# Replacements in a minibinder against an RHS repeat-associated core domain-containing protein

The target is an RHS repeat-associated core domain-containing protein from Pseudomonadota.

Target sequence: MFRYYDSECGRFTQPDPLKLGAGLNLYQYTPNPINWLDPLGLTCATLEYRHQIKPNKKTNKAELRRQIRRQISALNKILEEEGLEGLKKRINNYDDVLEQEGRSFVNKLDPAGAGKVWLHEPDMRVGGLPSDVLGIGHSRENSIIGGNAIRLAEDILAMPEHVDKFRYKLVFS

Starting binder: MATKKQIEIVAEEAILQAIEEGMPEEFIEGLEKATNSLEELKKEYLKYFPDGDEFDDVLELLN

Co-folded model of the target and the binder:
């Protein structure tokens, strides 16, 4: 029934499959299909990830998008469980001590391998806990994500209280 | 020789990448049907990305 979910905002539709002849067969469902709009008052915000492409340094776009999806999924779990206010509190509690705790946690894990790192999901700068380490990814692409973290934290802190879900946009320059 | 699990990982990521890029439904449908081998997935990919670099990035996720 479902295809894949990627940025879930505004993709909720009636649970029954639509005729393909009338358009794309959208596999999205809502728990309460009263309207095709957002009947539960869900409001989605876009987190914009930015990367300057360098001619002499390759970026694996698939790996970058995979890591961003994991960041967004982890942030959306926090939104679901604690709300935007809870996420903002986490971001405001970030400091160098928390960062060092996260590094100490990772240092106790098995080595990730050459060119790889254990991934905080989400990054601690955007609300992750030191123990929120769920997988391994390429260090190059993780550093790109880390380079976005301060700006994204500021963007989240500025969001209105009714935001309850994130999607992402990846911009290359 | 790719295992069935490896083919599933690559296919799933290829489909997600195609959706995120806003690729035509024909491409996405082709990827969903090409789940038997990496060679089939690559053949579908080359229809839209002829130089092969985009598919190689997806393959690299296995490493």
């Amino acid at each position: 029934m479902f295809r894949y979910y990627d940025s879930e905002c505004g993709r909720f539709t009636q649970p029954d499959p639509l005729k393909l002849g009338a358009g794309l067969n959208l596999y999205q469902y809502t728990p309460n299909p009263i309207n095709w709009l957002d009947p539960l008052g869900l409001t989605c915000a876009t987190l914009e990830y930015r990367h300057q492409i360098k001619p002499n340094k390759k970026t694996n776009k698939a790996e970058l998008r995979r890591q961003i999806r994991r960041q967004i999924s982890a942030l959306n779990k926090i939104l679901e469980e604690e709300g935007l206010e809870g996420l903002k509190k986490r971001i405001n509690n970030y400091d160098d001590v928390l960062e060092q705790e996260g590094r100490s946690f990772v240092n106790k894990l098995d080595p990730a391998g050459a060119g790889k790192v254990w991934l905080h999901e989400p990054d601690m700068r955007v609300g992750g806990l030191p123990s929120d380490v769920l997988g391994i990814g390429h260090s190059r692409e993780n550093s790109i994500i880390g380079g976005n973290a301060i700006r994204l934290a500021e963007d989240i802190l500025a969001m209105p209280e009714h935001v309850d879900k994130f999607r992402y946009k990846l911009v290359f320059s | 020789m790719a295992t069935k699990k490896q083919i599933e990982i690559v296919a799933e990521e290829a489909i997600l990448q195609a959706i995120e890029e806003g690729m035509p439904e024909e491409f996405i449908e082709g990827l969903e049907k090409a789940t038997n081998s990496l060679e089939e997935l690559k053949k579908e990919y080359l229809k839209y990305f002829p130089d092969g670099d985009e598919f190689d990035d997806v393959l690299e996720l296995l490493n």

Every structure here is modelled, and every outcome is a prediction from evaluating those modelled interfaces, not a measurement.

## Round 1: glutamate 13 to arginine, leucine 16 to phenylalanine

Both residues sit on the binder's first helix and meet target Arg69, Glu13 through a salt bridge and Leu16 through packing. The predicted effect is strongly negative, and the model cannot place the variant reliably. Facing one arginine with another is probably repulsive, although the bulkier ring could share the blame.

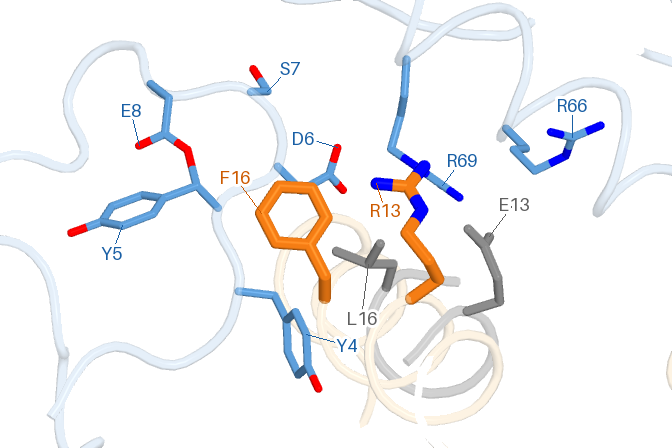
Glutamate 13 to arginine and leucine 16 to phenylalanine near target Tyr4, Arg66 and Arg69, with old side chains gray, new ones orange and target residues blue. Dashes in these pictures mark polar contacts in a single prediction; a bond that most other predictions lack is treated as absent in the text.

## Round 2: glutamate 12 to aspartate, leucine 61 to methionine

Binder Glu12 has no lasting contact, while Leu61, on the fourth helix, rests against target Ala62, Glu63 and Arg66. The variant ranks far lower and has no dependable binding mode. I suspect flexible methionine fits that patch less well than branched leucine, but neither replacement is tested alone.

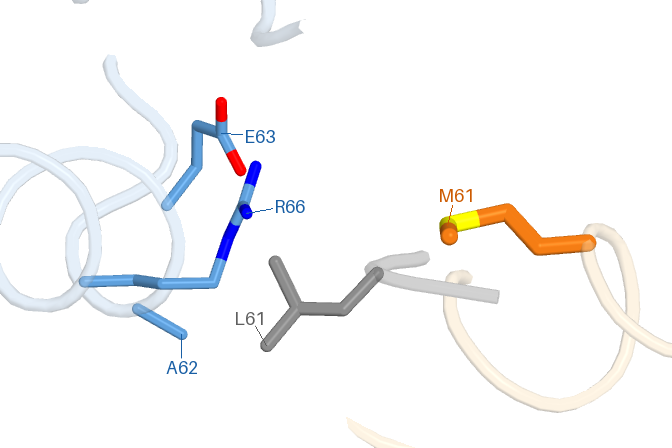
Leucine 61 to methionine beside target Ala62, Glu63 and Arg66.

## Round 3: glutamate 20 to lysine

On the first helix, binder Glu20 forms a salt bridge with target Arg69 and a hydrogen bond with Tyr168, but also lies near the target's like-charged Asp6. Lysine gives a much poorer predicted binder, with no trustworthy placement. Pairing with Arg69 apparently matters more than relieving repulsion from Asp6.

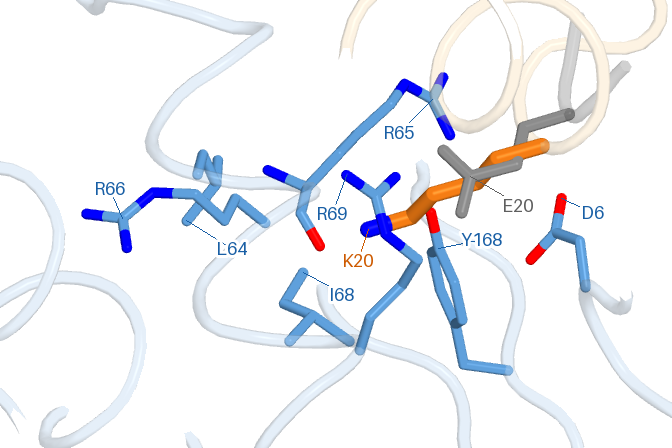
Glutamate 20 to lysine among target Asp6, Arg65, Arg69 and Tyr168.

## Round 4: leucine 16 to histidine

Binder Leu16, which leans on target Arg69, now changes alone. By the model, this variant is far less likely to bind, and its position is uncertain. Leucine probably covers the arginine's hydrocarbon stem in a way that a rigid, polar ring cannot.

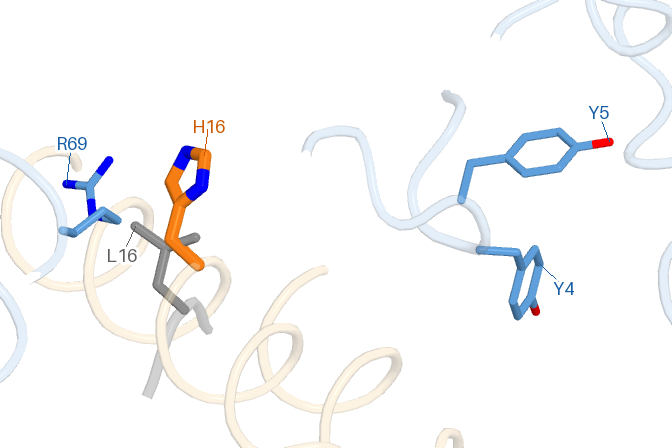
Leucine 16 to histidine near target Tyr4, Tyr5 and Arg69.

## Round 5: glutamine 17 to phenylalanine

Gln17, on the binder's first helix, hydrogen-bonds to the backbone of target Ala62 and lies against both Ala62 and Arg65. The replacement ranks far lower, with no convincing docking. Phenylalanine cannot make that hydrogen bond and may be too bulky here. The starting design remains the running best.

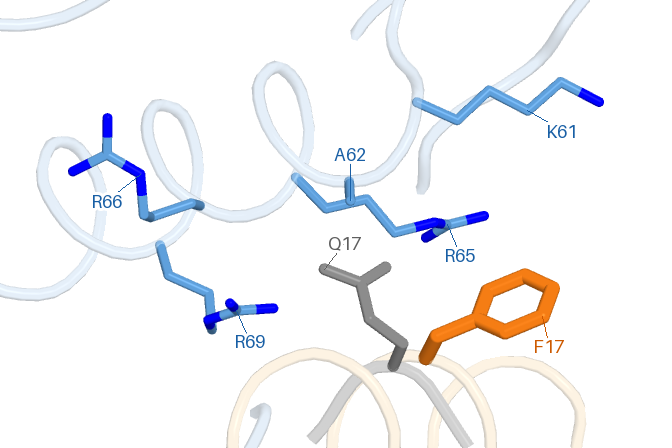
Glutamine 17 to phenylalanine beside target Ala62, Arg65 and Arg66.

## Round 6: methionine 23 to alanine

Binder Met23 lies in the loop after the first helix, without a consistent target partner. The predicted effect is positive, and the variant becomes the running best. Ala23 only grazes target Arg11, but the binder resettles so that its Glu13 takes over from Gln17 in packing against target Ala62. A smaller loop residue may allow better seating overall.

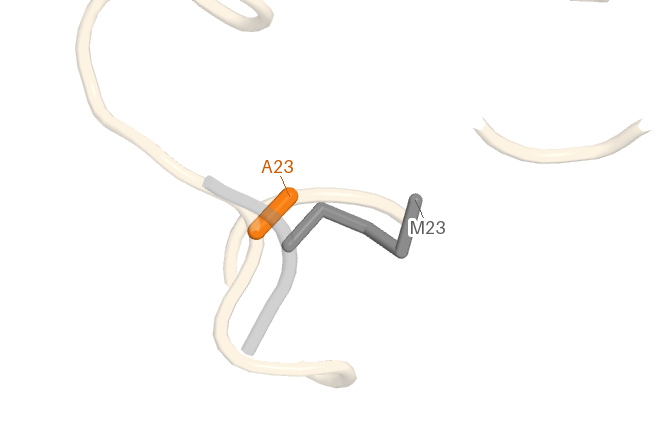
Methionine 23 to alanine, with no target residue close enough to draw.

## Round 7: glutamate 54 to aspartate

In the running best, Glu54 on the fourth helix forms a salt bridge with target Lys61. Shortening it yields a better predicted binder, so Asp54 is carried forward. The same bridge persists, leaving the gain unexplained by contacts. Possibly the shorter side chain gives up less freedom when it pairs.

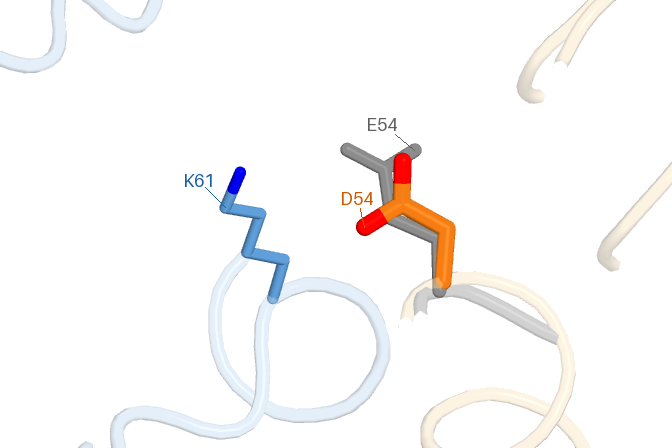
Glutamate 54 to aspartate opposite target Lys61.

## Round 8: glutamate 20 to aspartate

Binder Glu20 still pairs with target Arg69, and both touches and hydrogen-bonds to target Tyr168. The aspartate version ranks higher and is kept. Asp20 preserves those interactions while the binder moves on the target. My reading is that the charge is needed, and a shorter reach delivers it with better geometry.

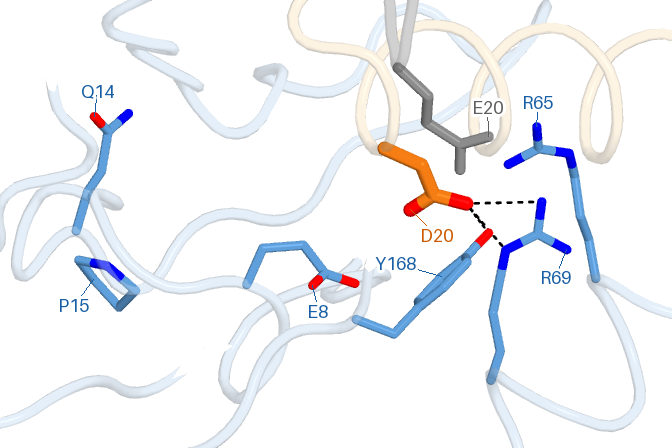
Glutamate 20 to aspartate near target Glu8, Arg69 and Tyr168.

## Round 9: glutamate 25 to isoleucine, asparagine 36 to glycine

Glu25, on the binder's second helix, has by now lost its initial salt bridge to target Arg3, and neither it nor loop residue Asn36 holds a steady contact. The double replacement is more likely to bind, by the model, and both changes join the running best.

Ile25 settles against target Arg3 and Tyr4, and the repositioned binder adds packing between Asp20 and target Arg69. Gly36 finds no regular partner. The new hydrophobic contact is a plausible cause, but it cannot be separated from an effect of glycine on the loop.

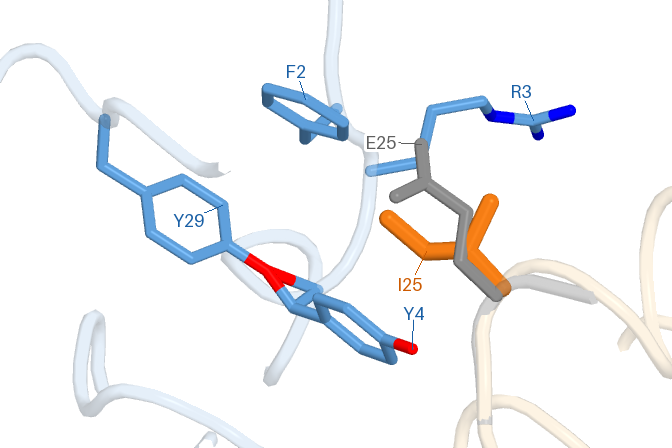
Glutamate 25 to isoleucine beside target Phe2, Arg3, Tyr4 and Tyr29.

## Round 10: glutamate 26 to aspartate

Glu26, next along the binder's second helix, makes no persistent contact. The predicted effect is roughly neutral, and the running best stands. Although the binder moves, Asp26 is equally unengaged, which probably explains why the acid's length matters little.

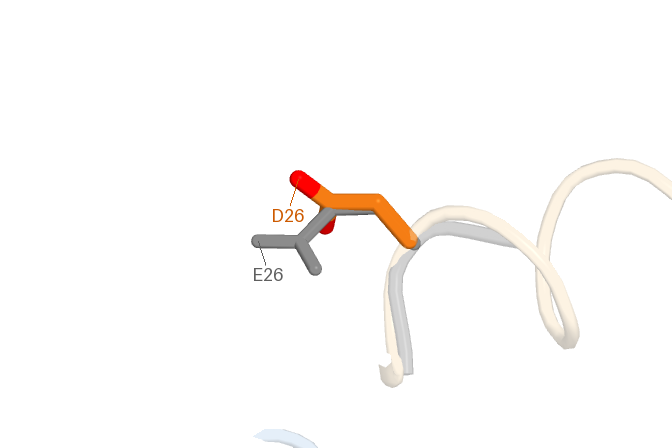
Glutamate 26 to aspartate, with no target residue within drawing distance.

## Round 11: proline 24 to alanine

Binder Pro24, in the loop before the second helix, just brushes target Tyr4. With alanine the design ranks far lower, despite gaining contacts. Ala24 lies against target Phe2, Arg3 and Tyr4, and binder Ile15 reaches target Leu24, but in this altered orientation the backbone of binder Asp57 loses its hydrogen bond to target Asn60. Proline's rigidity may hold the loop in a shape that suits the whole interface.

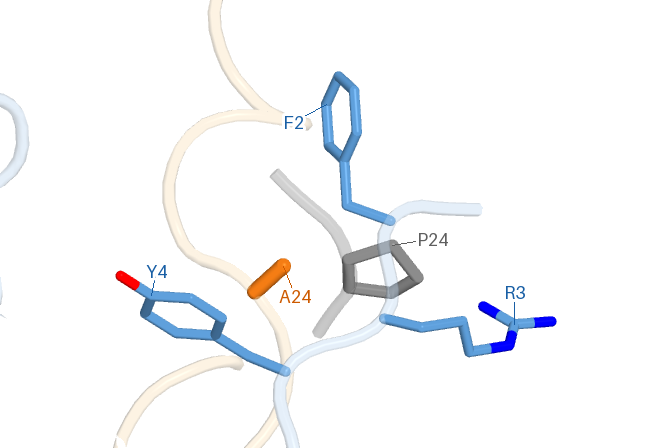
Proline 24 to alanine beside target Phe2, Arg3 and Tyr4.

## Round 12: aspartate 57 to phenylalanine

From the fourth helix, binder Asp57 engages the target through a salt bridge to Lys58, a hydrogen bond to the Lys61 backbone, and packing against Asn60, to which its own backbone also bonds. The predicted effect is strongly negative, leaving no well-defined complex. A large, uncharged ring presumably cannot stand in for the carboxylate in this polar network.

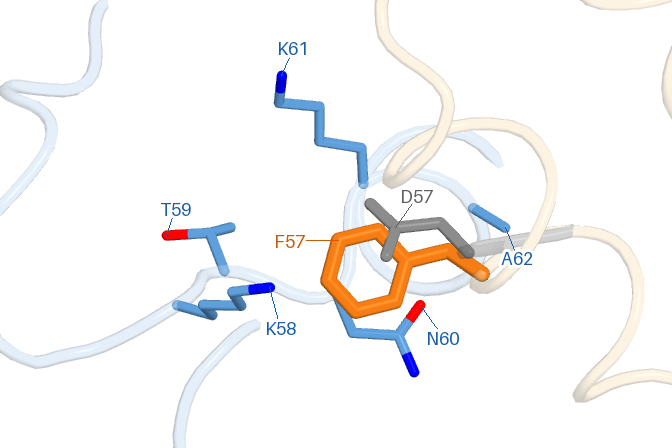
Aspartate 57 to phenylalanine near target Lys58, Asn60 and Lys61.

## Round 13: glutamate 32 to aspartate

Glu32, on the binder's second helix, pairs with target Arg3 in the starting design but has no stable partner in the running best. The variant ranks about level and is not kept. The binder reorients, bringing Asp32 against target Leu20 and Gly21, with hydrogen bonds to the backbone of Gly21 and Ala22. The contacts do not reveal why this brings no gain.

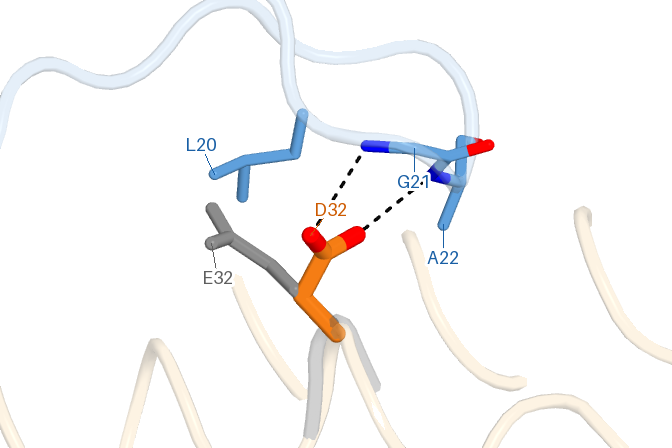
Glutamate 32 to aspartate beside target Leu20, Gly21 and Ala22.

## Round 14: leucine 16 to methionine, glycine 52 to proline

Binder Leu16 still lies along target Arg69, while Gly52 on the fourth helix has no lasting contact. The result is a comparable predicted binder, so the running best is unchanged. The seating alters, but Met16 keeps the Arg69 contact and Pro52 gains none. Methionine seems to supply the flexible, nonpolar surface that histidine lacks, though the two replacements could offset each other.

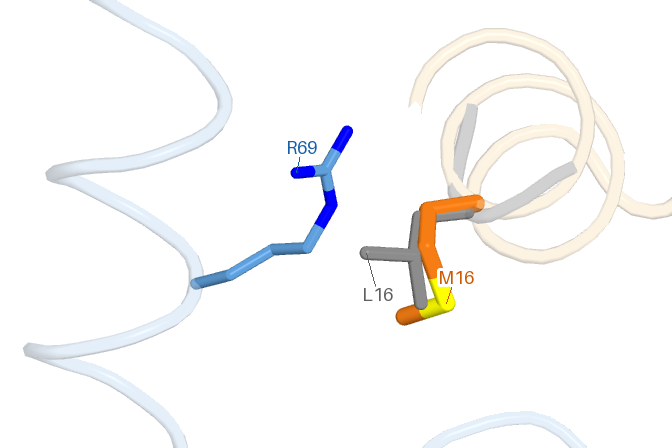
Leucine 16 to methionine against target Arg69.

## Round 15: glycine 22 to alanine, glutamate 26 to alanine

Neither Gly22, in the loop after the binder's first helix, nor Glu26 touches the target consistently. By the model, the variant is much less likely to bind, and no reliable arrangement emerges. Contacts do not explain this. Glycine may permit a turn that alanine strains, but losing the charge at position 26, which aspartate preserves, could also matter.

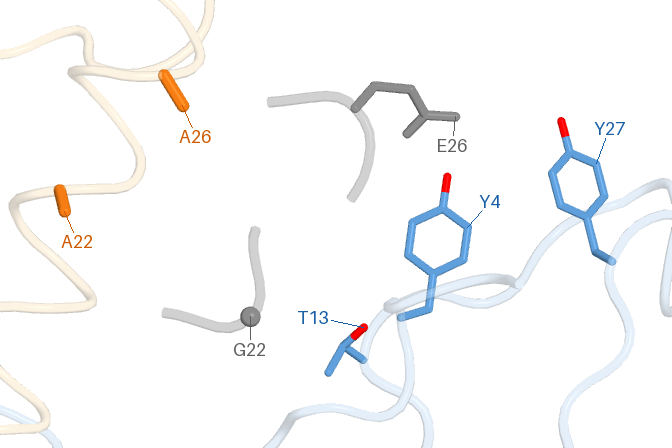
Glycine 22 to alanine and glutamate 26 to alanine, with target Tyr4, Thr13 and Tyr27.

## Round 16: glutamate 32 to lysine

This replacement reverses the charge of binder Glu32, still without a regular partner. The ranking hardly changes, and glutamate stays. The binder adjusts its position, but Lys32 makes no firm contact either, suggesting that charge here matters little at this stage.

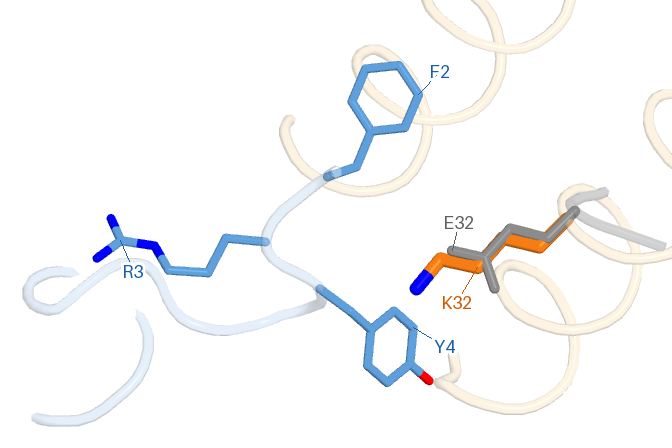
Glutamate 32 to lysine, with target Phe2, Arg3 and Tyr4.

## Round 17: aspartate 20 to threonine

Binder Asp20 keeps its salt bridge to target Arg69 and hydrogen bond to Tyr168, and its backbone bonds to target Arg167, although the target's acidic Glu8 is close. Threonine makes a far poorer predicted binder that cannot be placed with confidence. Taken with the lysine and glutamate results, this points to a need for negative charge, with shortness helping only if the charge remains.

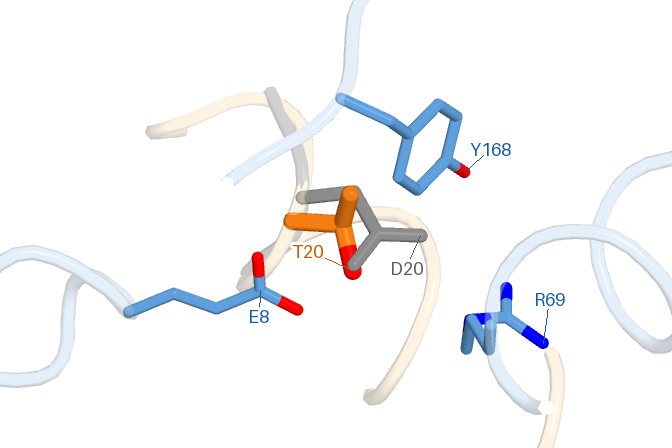
Aspartate 20 to threonine near target Glu8, Arg69 and Tyr168.

## The final design

The overall best is the design from round 9, which ranks far higher than the start and has a confidently predicted interface. It carries Asp20, Ala23, Ile25, Gly36 and Asp54.

Final binder: MATKKQIEIVAEEAILQAIDEGAPIEFIEGLEKATGSLEELKKEYLKYFPDGDDFDDVLELLN

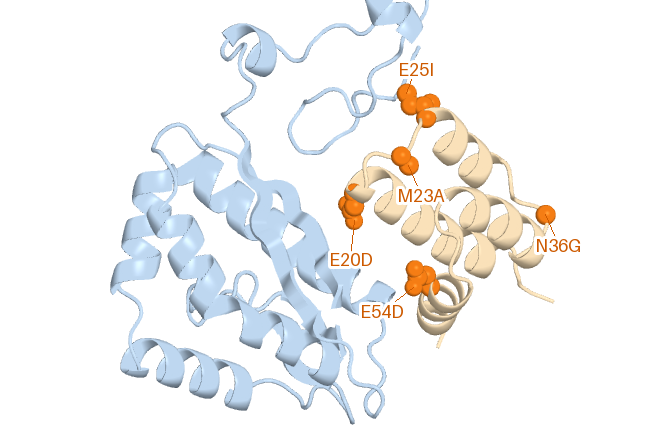
The whole final complex, with the target pale blue, the binder pale orange and side chains that differ from the start as orange spheres.

## What this target wants from a binder

The predictions favor acidic side chains on two helices, facing the target's arginines and lysines. On the binder's first helix, Glu13 and Asp20 pair with target Arg69, and Glu21 with target Arg65. Position 20 does best as a short acid that also reaches target Tyr168. Position 16 suits a nonpolar, non-aromatic chain, and position 17 prefers glutamine to phenylalanine.

On the fourth helix, binder Asp54, Asp57 and Glu60 engage the target's Lys58, Asn60 and Lys61 patch, while binder Leu61 covers target Ala62 and Glu63. Elsewhere in the binder, the model favors a small residue at 23 and, tested only together with Gly36, isoleucine at 25 against target Arg3 and Tyr4. Position 32 accepts either charge.

The predictions argue against removing the acid at binder position 20, putting rings at 16, 17 or 57, or relaxing Pro24 to alanine, even though that adds contacts. Paired replacements also suggest caution over changing Glu13, Gly22 or Leu61.